Design review of a minibinder against an MmcQ/YjbR family protein

The starting design was a 68-residue minibinder with three helices, modelled against an MmcQ/YjbR family DNA-binding protein from Nocardia. All structures and outcomes here were computed by prediction, not measured, and real binding may differ.

Target sequence: MAVIEDVSPLGAELERSYQVYVRGRLKFRVKQIVYVAFSLDETVMGFAFPREERAALIASEPHKFQMPSASDMRFNWIESDLAALDPTEAGELVVDAWRMVVPKKLSRAYDLTYPHGSV

Starting binder sequence: MSFEEEMKDAVPRAFRRARRRNGGGDVDEDEVLAEALEAVGISPDDEEALRIFKEEFDRLRRIYRAHQ

This is the structural model for those sequences.
């Protein structure tokens, strides 16, 4: 039940994070690292996620999560249909992906400001 | 969403958060329970909620252990 507008503000609001469009597709970056990317029709969210954990996550919730494309399989990356997520859950996944691409000190400061895990 | 659906949504999310805190190791069942019940807003003495939690938690633990 989430849509891209439920998470796109986070891409600009999280510290060191910015939005870019690459060939019509919205992405969130820290420096040169893409940690969230959307499909062209904005129905699929790809996000940074530990490679060693994704098979278990998909097996546990196959209605929410899927393997990325063949070209992305080598990266710490997973995909979800936004319509399968609630907006709060989608936001939590974006923040978790951002935590993977910033120093621990920065993610810890975020947790002290937002003790429930999101803005 | 039904009560059972709310619990089945909340338990995997709490499990996932605990998994991330533990660096991908086994999670504390009581920690996951507390977070799931808080997310749904249900008393910890609700017997039906505890039963649903245990079923879902055991399912998740089996899956994650099988993928280690």
């Amino acid at each position: 039940m989430a849509v891209i507008e439920d998470v796109s503000p986070l891409g600009a609001e999280l510290e060191r994070s910015y939005q870019v469009y690459v060939r019509g597709r919205l992405k969130f970056r820290v420096k040169q690292i893409v940690y969230v990317a959307f499909s062209l029709d904005e129905t699929v969210m790809g996000f940074a996620f530990p490679r060693e954990e994704r098979a278990a996550l998909i097996a546990s919730e196959p209605h929410k999560f899927q393997m990325p494309s063949a070209s992305d399989m080598r990266f710490n990356w997973i995909e979800s249909d936004l319509a399968a997520l609630d907006p709060t859950e989608a936001g939590e996944l974006v923040v978790d992906a951002w935590r993977m691409v910033v120093p621990k000190k920065l993610s810890r400061a975020y947790d002290l400001t937002y003790p429930h895990g999101s803005v | 969403m039904s009560f059972e659906e709310e619990m089945k949504d909340a338990v995997p999310r709490a499990f996932r958060r605990a998994r991330r805190r533990n660096g991908g190791g086994d999670v504390d069942e009581d920690e996951v329970l507390a977070e799931a019940l808080e997310a749904v807003g249900i008393s910890p003495d609700d017997e039906e909620a505890l039963r649903i939690f245990k079923e879902e938690f055991d399912r998740l633990r089996r899956i994650y252990r099988a993928h280690q």

The binder met the target with its first and third helices. Helix 1 laid a row of arginines across a strongly acidic surface: Arg13 formed a salt bridge with target Asp86, Arg16 with Glu61 and Glu89, Arg17 with Glu92, Arg19 with Glu53, and Arg20 with Asp96. Arg13 also leaned against target Glu89, and Arg16 against Leu57. Earlier in the same helix, binder Pro12 rested on target Glu61, while binder Asp9 paired with target Lys64 but lay close to the similarly charged Asp86.

Helix 3 made a less polar contact, along the target helix that carries Ala55, Ala56, Ala59 and Ser60. Binder Ile63 covered the last three of these, Tyr64 lay against Ala56, and His67 touched Ala55 and Ala56. Binder Arg59 added a hydrogen bond to the backbone of target Ser60.

Each mutant carried one edit to the binder and was compared with the incumbent, the best design up to that point, beginning with the starting design.

1. E6K raised the predicted affinity. Position 6 lies early in binder helix 1, and neither the original glutamate nor the lysine held a consistent contact with the target, so direct contacts did not explain the gain. Reversing the charge made the binder more positive, which may have suited the acidic site at a distance. The mutant became the incumbent, and Lys6 was carried forward.

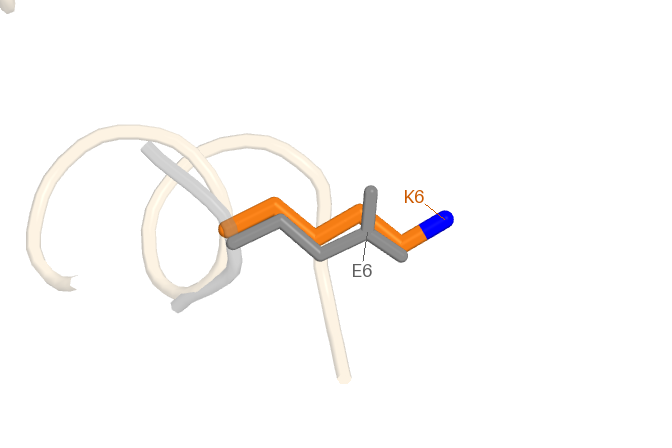
The E6K edit, with the old side chain in gray and the new one in orange; target residues are blue in the close-ups, but none is near enough to appear here. Only one of the repeated predictions is pictured each time, with dashes for its possible hydrogen bonds; the text follows the consensus of the predictions, so the two can differ.

2. With R20L, predicted affinity was higher. Binder Arg20, late in helix 1, had formed a salt bridge with target Asp96, but it had also placed its positive charge near target Arg99. Leucine gave up both the attraction and the repulsion, stayed against Asp96, and made new contact with Phe49 and Pro50 in a target loop. Binder Arg16 also came to lie against target Leu93. The likely lesson was that a salt bridge next to a like charge can be worth less than covering a nearby hydrophobic patch. Leu20 was kept, giving an E6K/R20L incumbent.

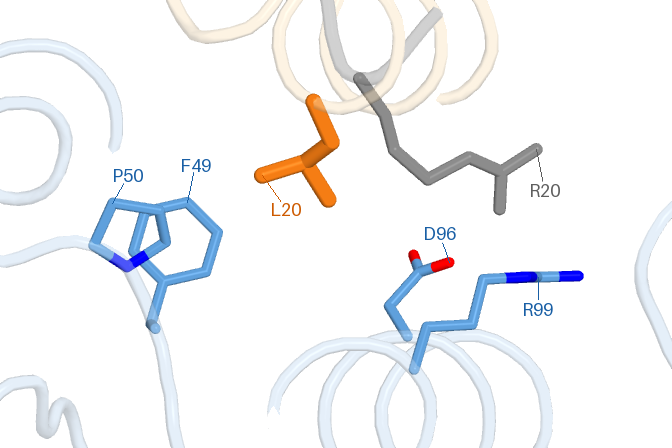
The R20L edit, shown with target Phe49, Pro50, Asp96 and Arg99.

3. R19T made predicted affinity much lower. In the incumbent, Arg19 reached out from helix 1 to form a salt bridge with target Glu53. The threonine mutant could not be placed on the target with confidence, so there were no reliable new contacts to read. Threonine is short, uncharged and branched next to the backbone, and it may have both lost the link to Glu53 and fitted the helix less well. Arg19 stayed.

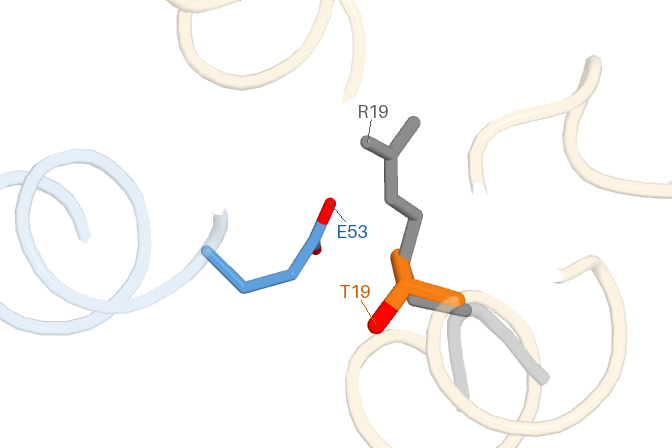
The R19T edit beside target Glu53, with the mutant laid onto the earlier design's pose.

4. P12G left predicted affinity about the same. Binder Pro12 had rested against target Glu61, whereas glycine, with no side chain, only grazed it. Binder Asp9 also ended up near Glu61, bringing like charges together. Proline strains the middle of a helix because it cannot donate a backbone hydrogen bond, but glycine is a poor helix former too, on account of its flexibility. Any relief from removing proline may have been offset by that flexibility and the thinner contact. The edit was not adopted.

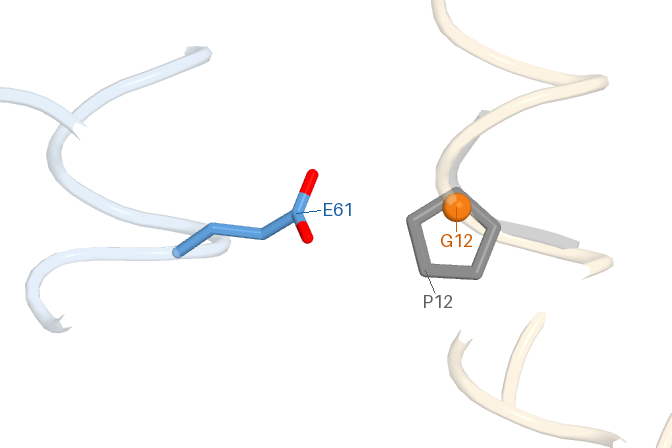
The P12G edit, shown with target Glu61.

5. Predicted affinity was far lower for R13H. In the incumbent, Arg13 of helix 1 formed salt bridges with both target Asp86 and Glu92 while lying against Glu89. Histidine kept the contact with Glu89 and made a hydrogen bond to Glu92, but the salt bridges were gone. Elsewhere, binder Leu20 came away from target Asp96, Asp9 approached Glu61, and Arg19 settled against Glu53. Histidine is shorter than arginine and mostly neutral at physiological pH, so it was probably unable to satisfy this cluster of carboxylates. The incumbent stood.

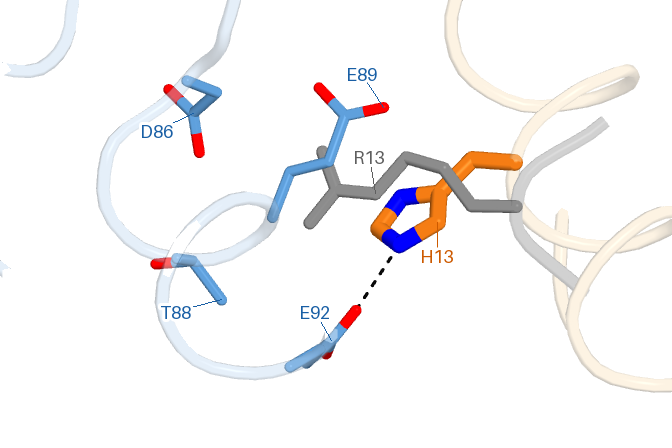
The R13H edit among target Asp86, Thr88, Glu89 and Glu92.

6. Y64L gave a much lower predicted affinity. Binder Tyr64, in helix 3, had lain against target Ala56, and leucine made no lasting contact with the target. An alanine protrudes very little, so the binder must supply most of the reach needed to cover it. The long, flat tyrosine ring apparently did so where the shorter, branched leucine could not, even though leucine is hydrophobic and favors helices. Tyr64 was retained.

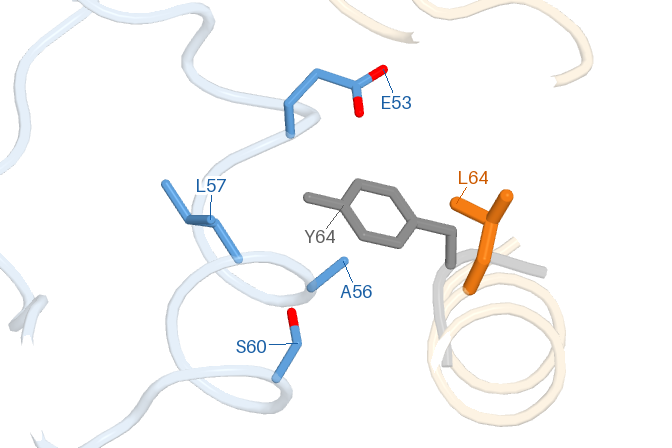
The Y64L edit, shown with target Glu53, Ala56, Leu57 and Ser60.

7. For I63L, predicted affinity was lower. Binder Ile63, in helix 3, had covered target Ala56, Ala59 and Ser60. Leucine kept the latter two but lost Ala56, and the hydrogen bond from binder Arg59 to the Ser60 backbone disappeared as well. On helix 1, Arg17 gained a salt bridge with target Asp96, though it also came near Arg99. Leucine and isoleucine are the same size and differ in where they branch, which suggested that this patch was sensitive to shape as well as hydrophobicity. The edit was dropped.

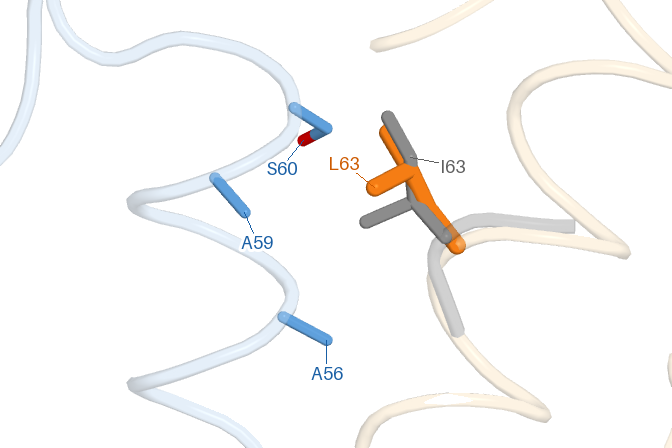
The I63L edit against target Ala56, Ala59 and Ser60.

8. G24E lowered the predicted affinity. Gly24 sat in the loop following binder helix 1 and only brushed target Glu53, and the glutamate that replaced it found no stable partner on the target. So small a change in contacts did not settle the cause. The edit may have put an unwelcome negative charge near an acidic surface, or removed a glycine that helped the loop turn. Gly24 remained in place.

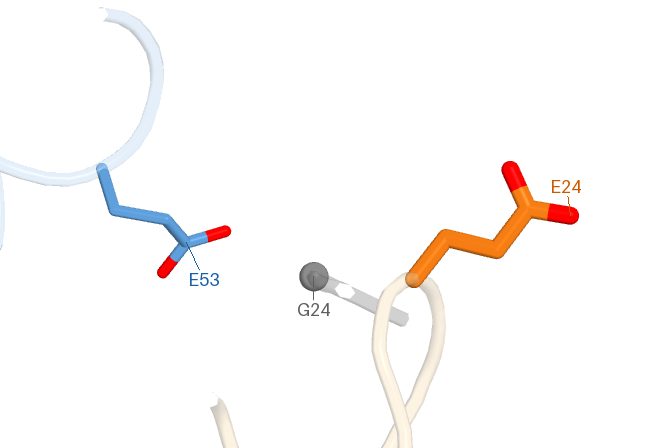
The G24E edit, shown with target Glu53.

9. R13N brought a large fall in predicted affinity. Where binder Arg13 had bridged target Asp86 and Glu92 and leaned on Glu89, the asparagine mutant yielded no dependable binding arrangement. Asparagine can form hydrogen bonds, but it is short and carries no charge. Together with the histidine result, this suggested that polarity alone was insufficient here and that the acidic cluster called for the length and positive charge of arginine. The incumbent was unchanged.

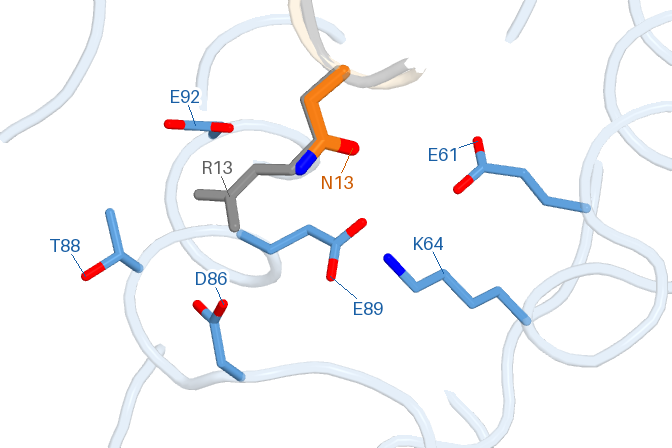
The R13N edit, with the mutant laid onto the earlier design's pose near target Glu61, Lys64, Asp86, Thr88, Glu89 and Glu92.

10. With Y64K, predicted affinity was much lower. The tyrosine contact with target Ala56 gave way to a mutant whose position on the target was uncertain. Lysine has length, and its charge might seem to suit an acidic target, but its thin, flexible chain offers no broad face to lay over an alanine. With leucine also having fared badly, the tyrosine ring seemed the likeliest requirement, although no other aromatic residue was tried. The binder kept Tyr64.

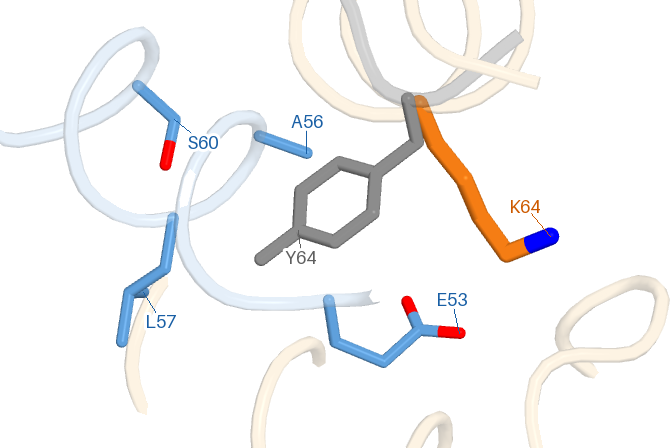
The Y64K edit, shown with target Glu53, Ala56, Leu57 and Ser60.

11. R17L resulted in lower predicted affinity. Binder Arg17, in helix 1, had formed a salt bridge with target Glu92, while leucine made only glancing contact with Asp96. Binder Arg16 also lost its contact with target Leu93 and came near the positive Lys64. The same substitution had helped at position 20, where leucine could reach target Phe49 and Pro50. Here it faced acidic side chains, and probably surrendered a useful charge with no hydrophobic partner in return. The edit was set aside.

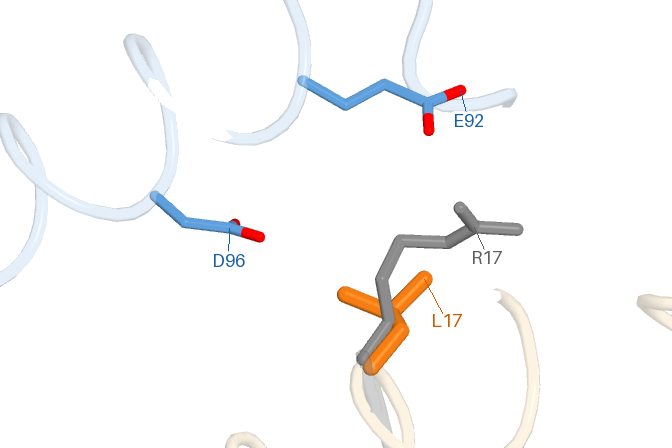
The R17L edit, shown with target Glu92 and Asp96.

12. Predicted affinity was lower with R59H. Arg59, in binder helix 3, had donated a hydrogen bond to the backbone of target Ser60, and histidine maintained no contact with the target. Binder Ile63 also slipped off target Ala56. Histidine was probably too short to reach the backbone. The same hydrogen bond and Ala56 contact had been lost together in I63L, hinting that positions 59 and 63 helped each other seat the helix. Arg59 was left as it was.

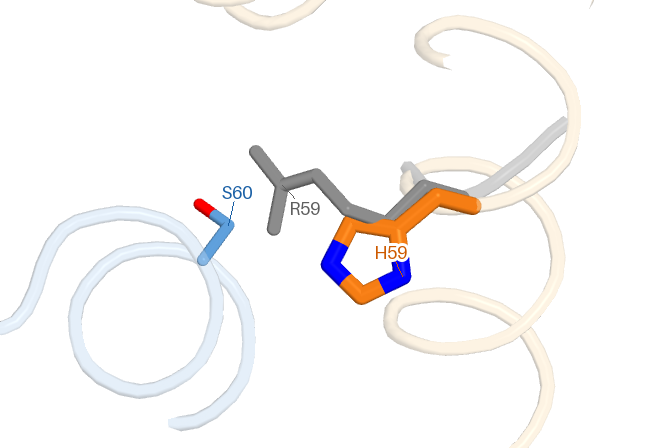
The R59H edit beside target Ser60.

13. P12A produced a higher predicted affinity. Alanine rested on target Glu61 as proline had, and binder Asp9 moved near Glu61, as it also had with glycine. No favorable contact was added, so the gain may have arisen within the binder. Alanine is a strong helix former and could have steadied the stretch that presents Arg13 and Arg16. This fitted the neutral result for glycine, which also removed proline but offered neither helix stability nor a methyl group to set against Glu61. The incumbent became E6K/P12A/R20L.

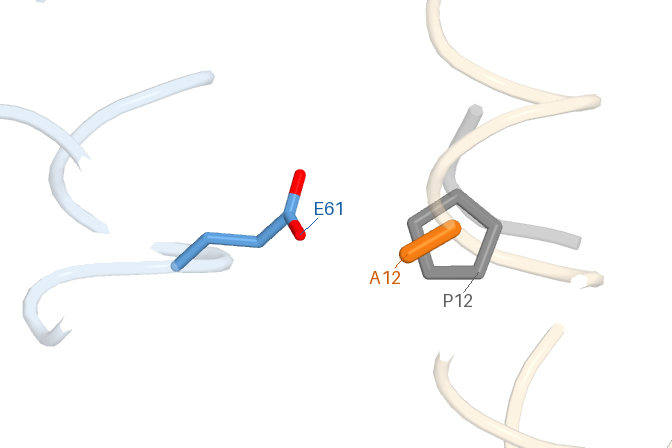
The P12A edit, shown with target Glu61.

14. R59H, now made in the incumbent carrying Ala12, left predicted affinity far lower. Binder Arg59 had still been hydrogen bonded to the backbone of target Ser60, and this time the histidine mutant gave no trustworthy model of the complex. The contacts did not show why the penalty was larger than before. The direction agreed in both backgrounds, however, which strengthened the case for a long hydrogen bond donor at this position. The edit was again rejected.

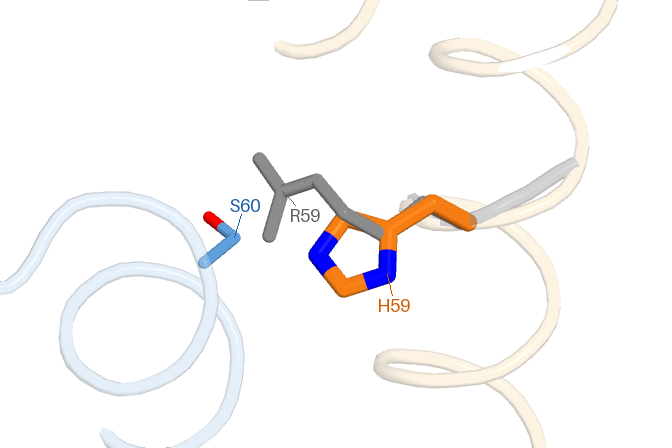
The R59H edit near target Ser60, with the mutant laid onto the earlier design's pose.

15. For R17T, predicted affinity was much lower. In this incumbent, binder Arg17 only skimmed target Glu92 and Asp96, yet replacing it with threonine left the binder without a reliable placement. Such light contacts did not account for so large a loss. Both leucine and threonine removed a positive charge facing acidic residues, which may have mattered even without a fixed salt bridge. The weaker helix preference of threonine could have added to the cost. Arg17 was preserved.

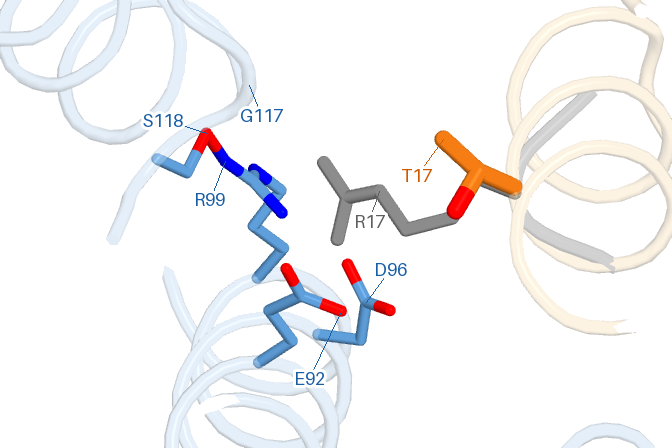
The R17T edit, with the mutant laid onto the earlier design's pose near target Glu92, Asp96, Arg99, Gly117 and Ser118.

16. R19K led to a far lower predicted affinity. Binder Arg19 had held its salt bridge with target Glu53, whereas lysine scarcely reached that residue. The positive charge was conserved, so charge alone did not appear to be enough. Arginine is slightly longer, and its flat guanidinium group can meet a carboxylate with paired hydrogen bonds. That reach and geometry were missing from both lysine and threonine, which may explain why each did so poorly. The incumbent held.

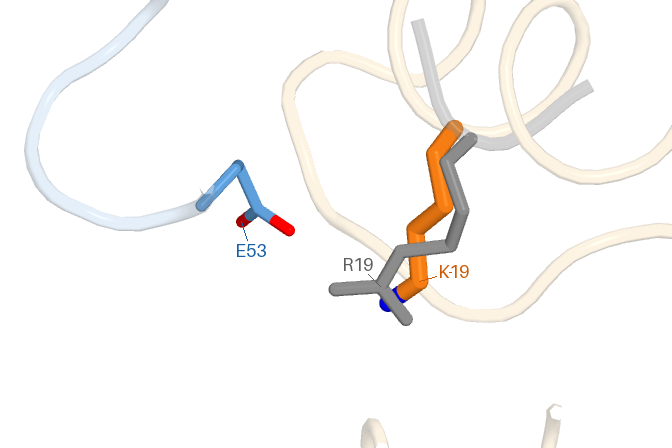
The R19K edit, shown with target Glu53.

17. R65A made essentially no difference to predicted affinity. Although position 65 follows Tyr64 in binder helix 3, neither arginine nor alanine engaged the target consistently. Successive residues in a helix point in different directions, so a sensitive position can sit next to a tolerant one. The result also showed that not every positive charge on the binder contributed noticeably, a reason for caution about the charge explanation for E6K. The edit was not carried forward.

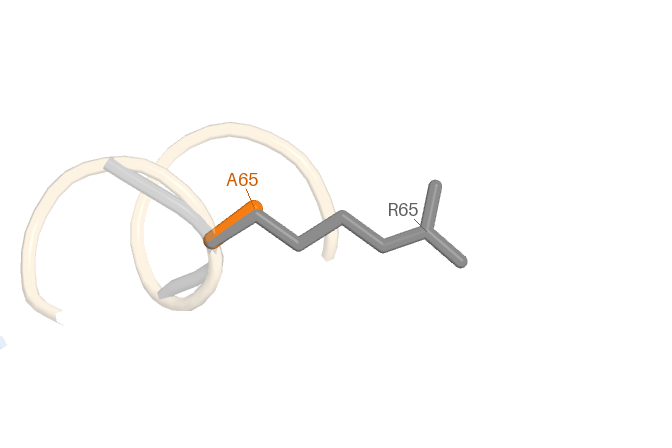
The R65A edit, with no target residue near enough to be drawn.

18. With V40A, predicted affinity was higher. Position 40 lies in binder helix 2, and neither valine nor alanine made sustained contact with the target. The new interaction came from nearby binder Glu38, which gained a hydrogen bond to His116 in a loop near the target's C-terminus. The smaller, more helix-friendly alanine may have let helix 2 settle so that Glu38 could reach this partner, making the benefit an indirect one. The mutant became the incumbent.

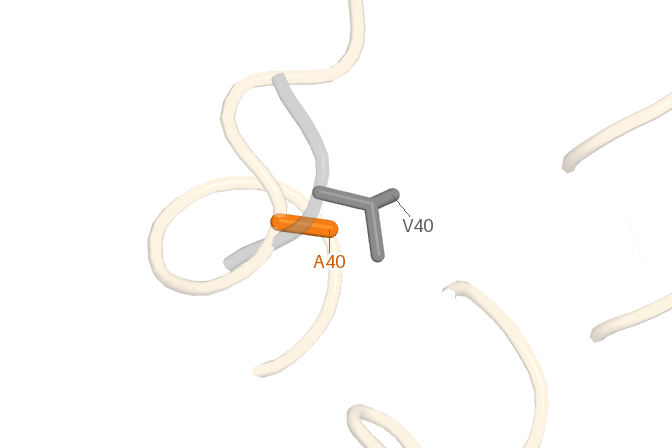
The V40A edit, with no target residue close enough to be shown.

The best design overall was E6K/P12A/R20L/V40A. Its predicted affinity was much higher than that of the starting design, and its interface was modelled with confidence.

Final binder sequence: MSFEEKMKDAVARAFRRARLRNGGGDVDEDEVLAEALEAAGISPDDEEALRIFKEEFDRLRRIYRAHQ

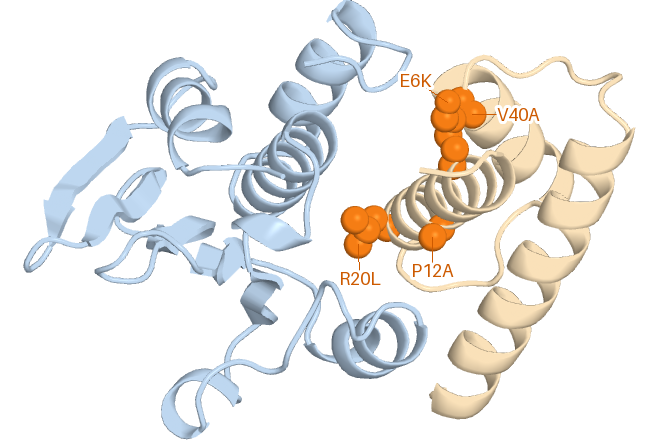
The whole final complex, with the target in pale blue, the binder in pale orange, and the side chains that differ from the start as orange spheres.

For this target, the predictions favored a helix that presented arginines to the acidic surface. In the final design, binder Arg13 bridged target Asp86 and Glu92, and Arg19 paired with Glu53. Every replacement tried at either position was very costly, even lysine at 19. Arginine was also preferred at 17, although its partner shifted between models and was finally target Asp96. Binder Arg16 paired with target Glu61 and Glu89 and lay against Leu57, Phe65 and Leu93, so it looked central, but it was never edited. At position 20, near target Phe49, Pro50 and the positive Arg99, the predictions preferred hydrophobic leucine.

On helix 3, the predictions favored a close fit to the target's alanine-rich patch: isoleucine at binder position 63, the tyrosine ring at 64, and arginine at 59 to reach the backbone of target Ser60. Binder His67 extended this contact but went untested. Alanine was favored at binder positions 12 and 40, plausibly for helix shape and stability, with the latter accompanied by the contact between binder Glu38 and target His116. Lysine was favored over glutamate at binder position 6 for less certain reasons.

The predictions argued against shortening or neutralizing the arginines at 13, 17, 19 and 59, substituting leucine at 63 or 64 on the strength of hydrophobicity alone, and putting glutamate in place of the loop glycine at 24. Binder Asp9 remained an open question: it paired with target Lys64 but sat near Glu61, Asp86 and Glu89, and no mutant tested whether that trade was worthwhile.